Scientist: The surface this binder covers is mostly helical, with loops along one edge. It mixes greasy and aromatic side chains with lysines and an arginine. It belongs to a flavodoxin-like domain-containing protein from Eubacteriales, and the binder is a nanobody. Both chains are numbered sequentially.
Target sequence: MEKTLILYEGKYGHSEKTAKILRDSLPDARCLPAAEAPEGLDDVTNLFLVFGFLAYDTAQVLKPYLKAHQEELKDKFIGVVGVGLAKQALPAFLKIIQEPMGREADGSWFVMGGYRIEQLTPEDKELLEEFWGKRGVPLTDQLHFQEENVRCIAEEIRKKLEL
Starting nanobody sequence: QVQLQESGGGLVQAGGSLRLSCAASGSIFRIFLMGWYRQAPGKEREFVAGIVSDGPTIYADSVKGRFTISRDNDTVYLQMNSLKPEDTAVYYCAAELLDSRTGEFNLDYWGQGTQVTVSS

Co-folded model of the target and the binder:
Amino acid sequence: MEKTLILYEGKYGHSEKTAKILRDSLPDARCLPAAEAPEGLDDVTNLFLVFGFLAYDTAQVLKPYLKAHQEELKDKFIGVVGVGLAKQALPAFLKIIQEPMGREADGSWFVMGGYRIEQLTPEDKELLEEFWGKRGVPLTDQLHFQEENVRCIAEEIRKKLEL
Amino acid sequence: QVQLQESGGGLVQAGGSLRLSCAASGSIFRIFLMGWYRQAPGKEREFVAGIVSDGPTIYADSVKGRFTISRDNDTVYLQMNSLKPEDTAVYYCAAELLDSRTGEFNLDYWGQGTQVTVSS
Repeated sequence: MEKTLILYEGKYGHSEKTAKILRDSLPDARCLPAAEAPEGLDDVTNLFLVFGFLAYDTAQVLKPYLKAHQEELKDKFIGVVGVGLAKQALPAFLKIIQEPMGREADGSWFVMGGYRIEQLTPEDKELLEEFWGKRGVPLTDQLHFQEENVRCIAEEIRKKLEL
Repeated sequence: QVQLQESGGGLVQAGGSLRLSCAASGSIFRIFLMGWYRQAPGKEREFVAGIVSDGPTIYADSVKGRFTISRDNDTVYLQMNSLKPEDTAVYYCAAELLDSRTGEFNLDYWGQGTQVTVSS
């Protein structure tokens, strides 16, 4: 009865890793890239949105999908998991995702992510160079993802869903 | 509002070690970046090491492998090993807070500085 769908969106692998750990930790769960999201959500009881953020350039596939499915979202448990470098930015990313949803999420969590400079798109590299450059800080690899943090979040989710 | 107080500077021989401390008070849960900058005579202030809110660390290339930044609650430490005369500078603790109203980050909080002198 409890069908959980986890949609993930990210450029650098940590959103996907997060989604897969959550899938493995929750009963009756599947995960998909946001670009492969199903046309209908009738069979979904719990929806988790796992996405990376880099400045304010985030959730480009998820936003139109959520807007198109607002009516279907009303009866679901909706969780948001933000993947980034600064937990303090999570409220801003919630605002970005909740607007197209037409409702508030029922829970939100933060996962430390990161990137390798060699994997950055030209656009993301420019944004990060400007961001750190204003602070005099060199652009460096940021390799901070910890699977244990995701497992702790999964346990919190299980408790909140009474699983 | 955050206030920053440095300590631990001094005179040391080349190859020696010093440990700097920076105690933060006030709205410490809003700190995004906290770290160390230094300014040598006749030079511009430069980044040394920083720690992002939940623990990621960043180092300037010139100190990588010799300096270690760490945080214990409201205090940030800079362990400086294998010191060189080129490390002689005034070391400043700095902090950047997220403005919860705007989501903007500002590197607005600085300590008064502590002198580190490395003799050859």

Scientist: Which contacts does the starting design make?

Colleague: The binder's F32 rests against target A86, F131 and W132, while its V52 and I58 also meet W132. Framework F47 covers target V137 and P138. On the polar side, binder E96 forms a salt bridge with target R135, and S53 hydrogen-bonds to target Q88. Everything here, structures and binding effects alike, is estimated from computed models and has not been tested in the laboratory.

Scientist: Take S53→L first. S53 sits in CDR2 and its side chain hydrogen-bonds to target Q88. Does the binder attach to the target better than before with leucine there?

Colleague: No, it is predicted to attach less well, so the starting design remains the running best. The model doesn't settle on a reliable placement for L53, so there are no new contacts to read. Leucine is bulkier than serine and can't hydrogen-bond through its side chain; crowding may be the problem.

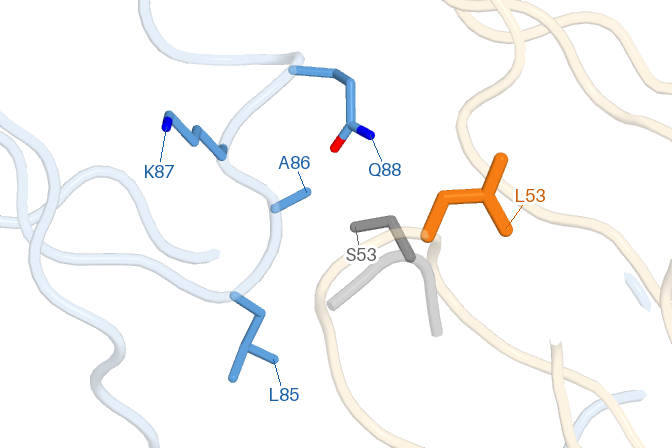
Close-up of S53→L, with the old side chain gray, the new one orange, and target residues L85, A86, K87 and Q88 blue. The close-ups each come from a single predicted structure, whose polar contacts are dashed; the text goes by what most predictions agree on, which may be fewer bonds.

Scientist: Next, D54→W/T57→L, also in CDR2. D54 lies at the fringe of target K87 and M112, and T57 only grazes H144. Does this pair reduce binding?

Colleague: Yes, the predicted reduction is large, and the pair is dropped. Neither new side chain gets a trustworthy placement. The variant swaps an acid near a lysine for a bulky aromatic and a small polar residue for a greasy one, which may suit this edge poorly. The two effects can't be separated.

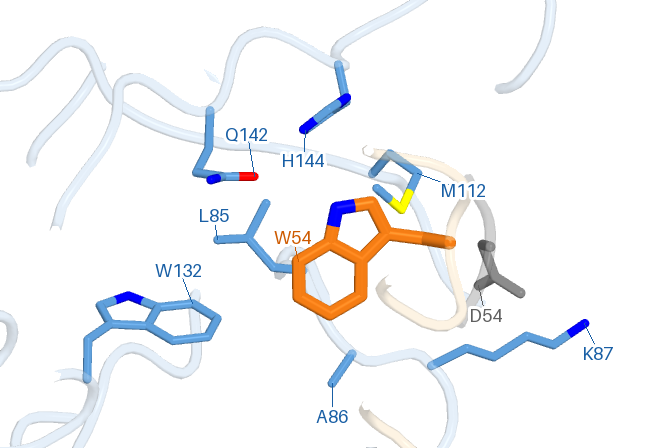
Close-up of D54→W, with target residues L85, A86, K87, M112, W132, Q142 and H144.

Scientist: What about F29→S/S100→D? F29, in CDR1, makes only marginal contact with target Q88, and S100, in CDR3, has no steady target contact. Would that be an affinity-maturing change?

Colleague: Yes, it is predicted to mature affinity, and the variant becomes the running best. Yet S29 still only skims Q88, and D100 touches nothing steadily. The contacts don't explain the gain, and neither substitution can claim it alone.

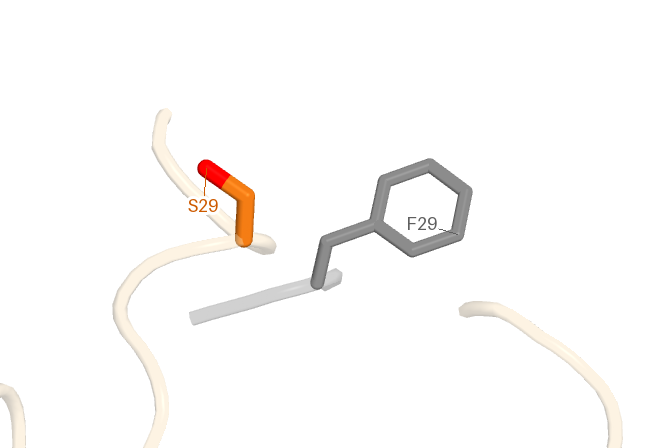
Close-up of F29→S, with no target residue close enough to be drawn.

Scientist: Now Y59→K, at the end of CDR2, where Y59 lightly touches target P138 and T140. Does binding rise?

Colleague: No, predicted binding stays flat, so Y59 is kept. K59 retains a light touch on P138 but loses T140. Elsewhere, binder F32 gains contact with target W132, and Y37 with R135. The old tyrosine had little contact to lose, which probably explains the small effect.

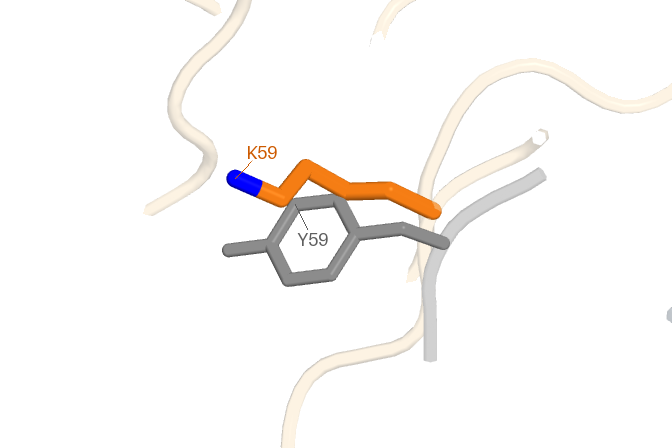
Close-up of Y59→K, with no target residue close enough to be drawn.

Scientist: Then a triple, G55→R/I58→P/F105→W. G55 brushes target M112, I58 lies against W132 and V137, and F105, in CDR3, grazes Y56, A89 and R135. Is it an improvement over the running best?

Colleague: No, it's a predicted step backward, and none of the three is carried forward. The new contacts look generous: R55 hydrogen-bonds to H144 and to the backbone of L85, and W105 covers Q88 and A89. But P58 leaves W132 and V137 for P138 and T140, while binder V52 loses L85 and P56 loses M112 and H144. The lost greasy contacts may outweigh the gains, though the variant doesn't show which substitution is to blame.

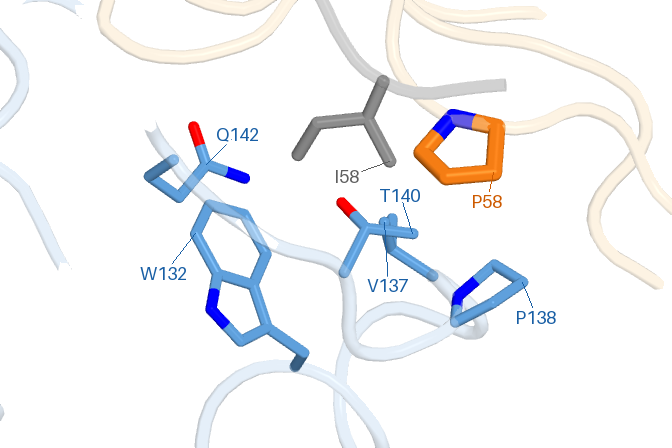
Close-up of I58→P, with target residues W132, V137, P138, T140 and Q142.

Scientist: Is L98→I tolerated without loss of affinity? L98 is in CDR3 and barely reaches target Q88.

Colleague: Yes, and predicted affinity even improves, making this the running best. I98 now rests on both Q88 and A89. Binder F32 also gains W132, while L33 and Y37 gain R135. Leucine and isoleucine are equally greasy and similar in size, so the benefit likely comes from a better fit of the side chain's shape. As the only substitution, it earns the credit.

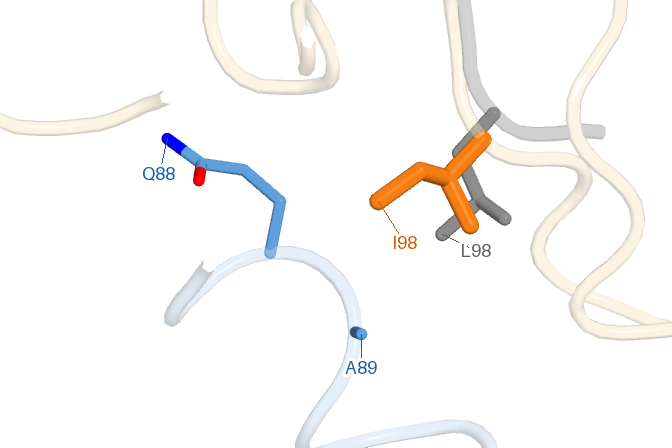
Close-up of L98→I, with target residues Q88 and A89.

Scientist: And I58→L on its own? I58 touches target W132, V137 and P138. Does the binder attach better with leucine?

Colleague: No, the prediction is about as before, and I58 stays. L58 keeps W132 and V137 but lets go of P138, as does binder F47. In return, S53 hydrogen-bonds to the backbone of L85. One greasy side chain replaces another of the same size, so a neutral result is unsurprising.

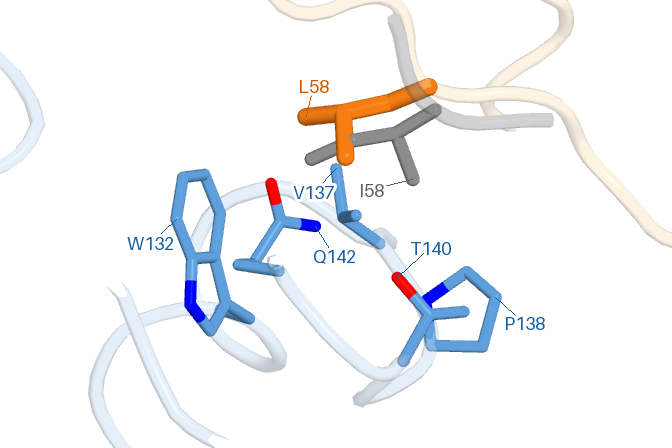
Close-up of I58→L, with target residues W132, V137, P138, T140 and Q142.

Scientist: Consider R30→W/D54→H. R30, in CDR1, hardly meets target Q88, but D54 now forms a salt bridge with K87. Does the pair reduce binding?

Colleague: Yes, it is predicted to reduce it, and both residues revert. W30 finds P91, and H54 hydrogen-bonds to the backbone of K87 while touching F110 and M112. What disappears is the salt bridge, along with S53's hydrogen bond to the K87 backbone. Losing the negative charge opposite a lysine is a plausible cause, but W30 could contribute too.

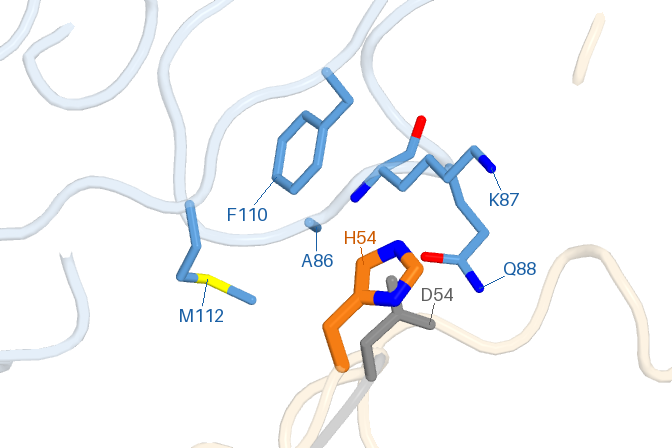
Close-up of D54→H, with target residues A86, K87, Q88, F110 and M112.

Scientist: S53→G/E96→L removes polar groups. S53 touches target A86 and hydrogen-bonds to Q88 and the K87 backbone; E96, in CDR3, has its salt bridge with R135. Would this mature affinity?

Colleague: Yes, it is predicted to, and the pair joins the running best. G53 merely skims A86 and Q88, while L96 still lies against R135 without the salt bridge. D54 picks up a hydrogen bond to Q88, F105 gains A89, and L33 trades R135 for W132. Perhaps a small residue at 53 and a greasy one at 96 let their neighbors settle better, but the pair can't be split.

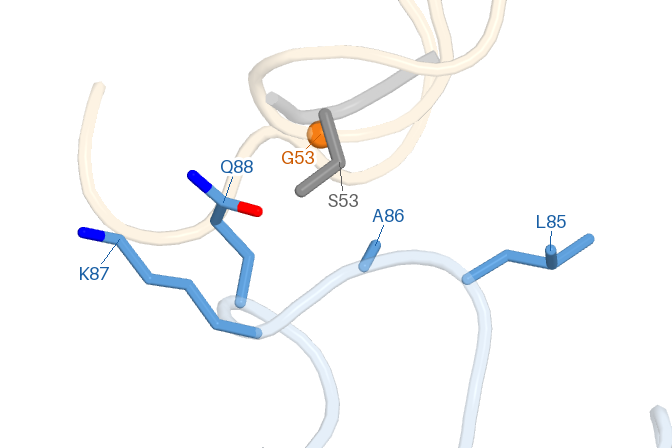
Close-up of S53→G, with target residues L85, A86, K87 and Q88.

Scientist: Another triple, V52→I/R101→D/G103→A. V52 covers target L85 and W132, R101 comes near K95, and G103 just meets A92. Does binding rise?

Colleague: Yes, it is predicted to rise, and all three substitutions are carried forward. I52 keeps the same two partners, D101 forms a salt bridge with K95, and A103 reaches F93 and I96. I98 also gains A92. Replacing a positive charge near a lysine with a negative one is probably helpful, though the gain belongs to the set.

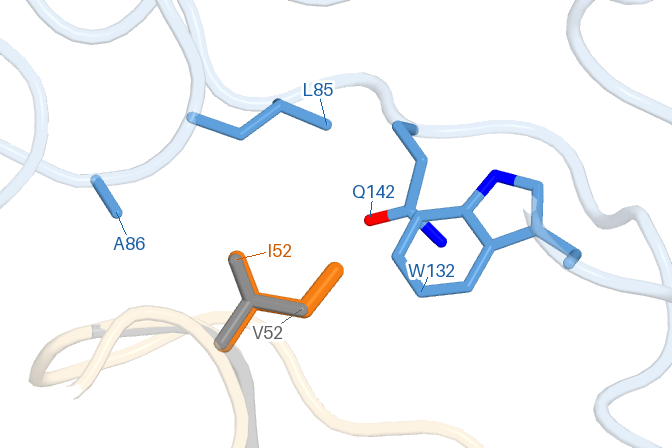
Close-up of V52→I, with target residues L85, A86, W132 and Q142.

Scientist: Is R30→S/I58→L/D108→L an improvement over the running best? R30 grazes target Q88, I58 covers W132, V137 and P138, and D108, in CDR3, has a salt bridge with R135.

Colleague: No, it's predicted to be on par, so the running best stands. S30 still grazes Q88, L58 keeps only W132, and L108 has no steady contact. Binder L33 also loses W132, and L96 loses F131. The contacts alone would suggest a decline, so they don't explain why binding holds.

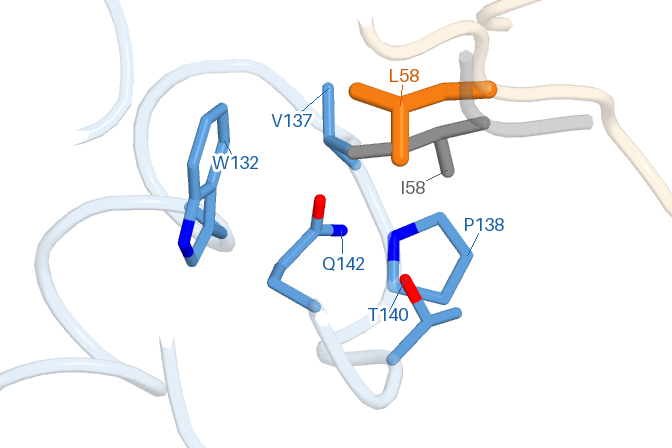
Close-up of I58→L in this variant, with target residues W132, V137, P138, T140 and Q142.

Scientist: Is I58→L/N106→D tolerated? I58 has the same three partners, and N106, in CDR3, has no steady target contact.

Colleague: Yes, it is tolerated, with predicted affinity unchanged; the running best isn't replaced. L58 again keeps only W132, and D106 contacts nothing steadily. F47 loses G136 and P138, and I98 loses A92. Leucine's similarity to isoleucine may limit the cost.

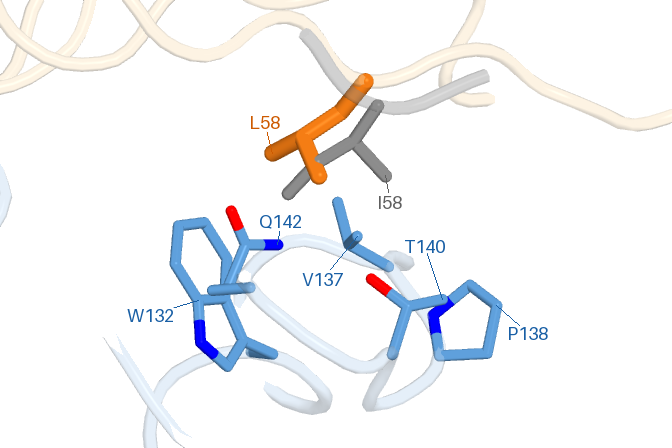
Close-up of I58→L alongside N106→D, with target residues W132, V137, P138, T140 and Q142.

Scientist: S29→N revisits CDR1, where S29 only skims target Q88. Does the binder attach better?

Colleague: No, about as before, by prediction, and S29 remains. N29 skims Q88 in the same way. Both residues are polar and sit at the margin, so little probably changes.

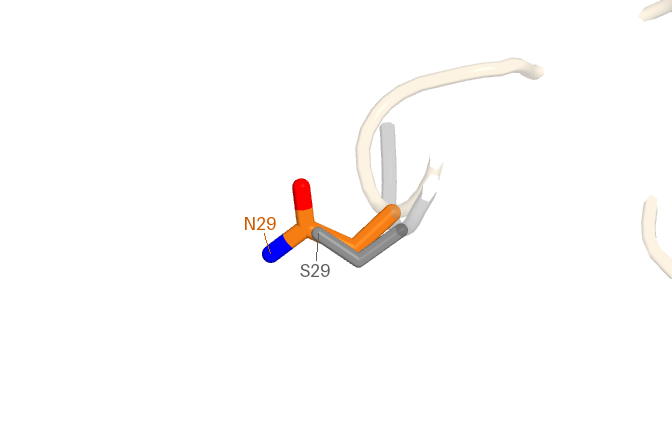
Close-up of S29→N, with no target residue close enough to be drawn.

Scientist: Does I58→L/F105→Y reduce binding? I58 is as before, while F105 now touches target A89, F93 and F131, and its backbone hydrogen-bonds to R135.

Colleague: No, predicted binding holds, without a gain, so neither is adopted. L58 keeps W132. Y105 keeps F131 and the backbone hydrogen bond, but loses A89 and F93; F47 loses P138. Tyrosine is still aromatic, which may be enough here.

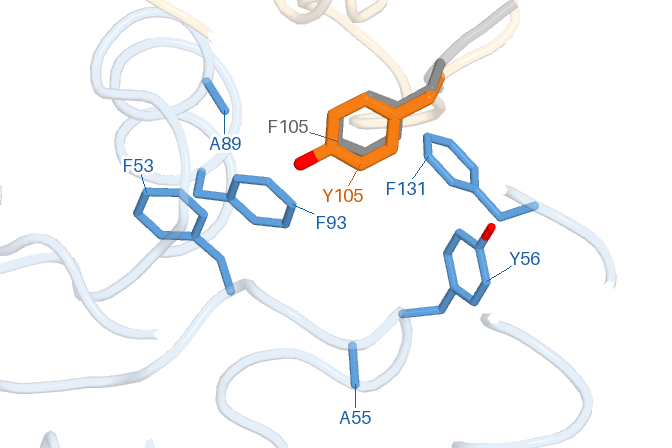
Close-up of F105→Y, with target residues F53, A55, Y56, A89, F93 and F131.

Scientist: Last, E104→R/L107→P in CDR3, where neither original residue has a steady target contact. Is it affinity-maturing?

Colleague: No, predicted affinity stays flat, and the pair is set aside. R104 and P107 make no steady contact either. F47 and I58 lose P138, and I98 loses A92, apparently at little cost. Both positions seem peripheral to the interface.

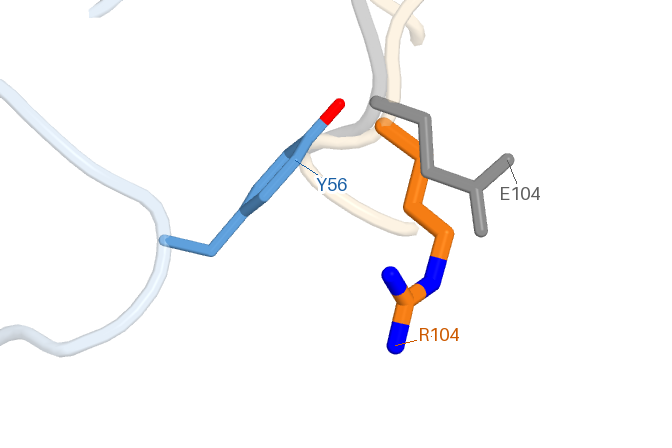
Close-up of E104→R, with target residue Y56.

Scientist: So which design finishes best?

Colleague: The one that took on V52→I/R101→D/G103→A, on top of F29→S/S100→D, L98→I and S53→G/E96→L. It is predicted to bind far better than the starting design.
Final nanobody sequence: QVQLQESGGGLVQAGGSLRLSCAASGSISRIFLMGWYRQAPGKEREFVAGIIGDGPTIYADSVKGRFTISRDNDTVYLQMNSLKPEDTAVYYCAALLIDDDTAEFNLDYWGQGTQVTVSS

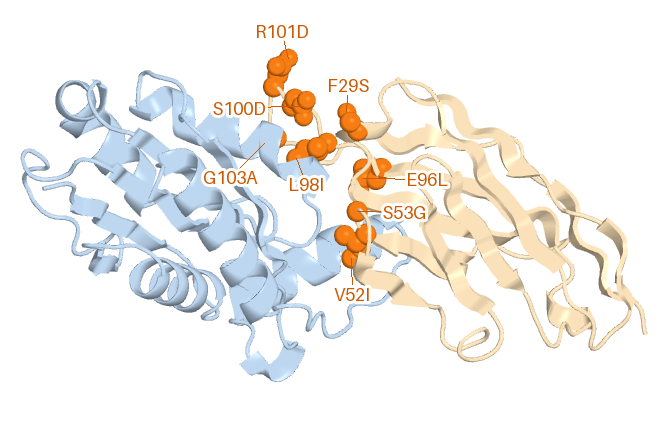
The whole final complex, with the target pale blue, the binder pale orange, and side chains that differ from the start shown as orange spheres.

Scientist: What does this target want from a binder?

Colleague: The predictions favor a greasy core with acids placed opposite the lysines. Binder F32, L33, I52 and I58 cover target A86, F131, W132 and their neighbors, with framework F47 on the V137–P138 loop. Position 58 accepts leucine without gain, while proline there appeared only in a losing triple. In CDR3, isoleucine at 98 has the clearest support, having been tested alone. L96 and A103 fit the same greasy pattern, and 105 suits an aromatic, though tryptophan came with that losing triple.

For charge, D54 faces K87 and D101 faces K95. Both variants that replaced D54 did worse, but each carried a second substitution. The salt bridges to R135 look less critical: E96 gave way to leucine in a winning pair, and binding held in a variant without D108's.

Position 53 favors something small: leucine alone hurt, while glycine came in with a gain. So avoid bulk at 53, be wary of giving up the acid at 54, and don't judge a variant by its number of new contacts. Positions 29, 59, 104 and 107 seem to offer little leverage, though F29→S did arrive with a gain the contacts can't explain.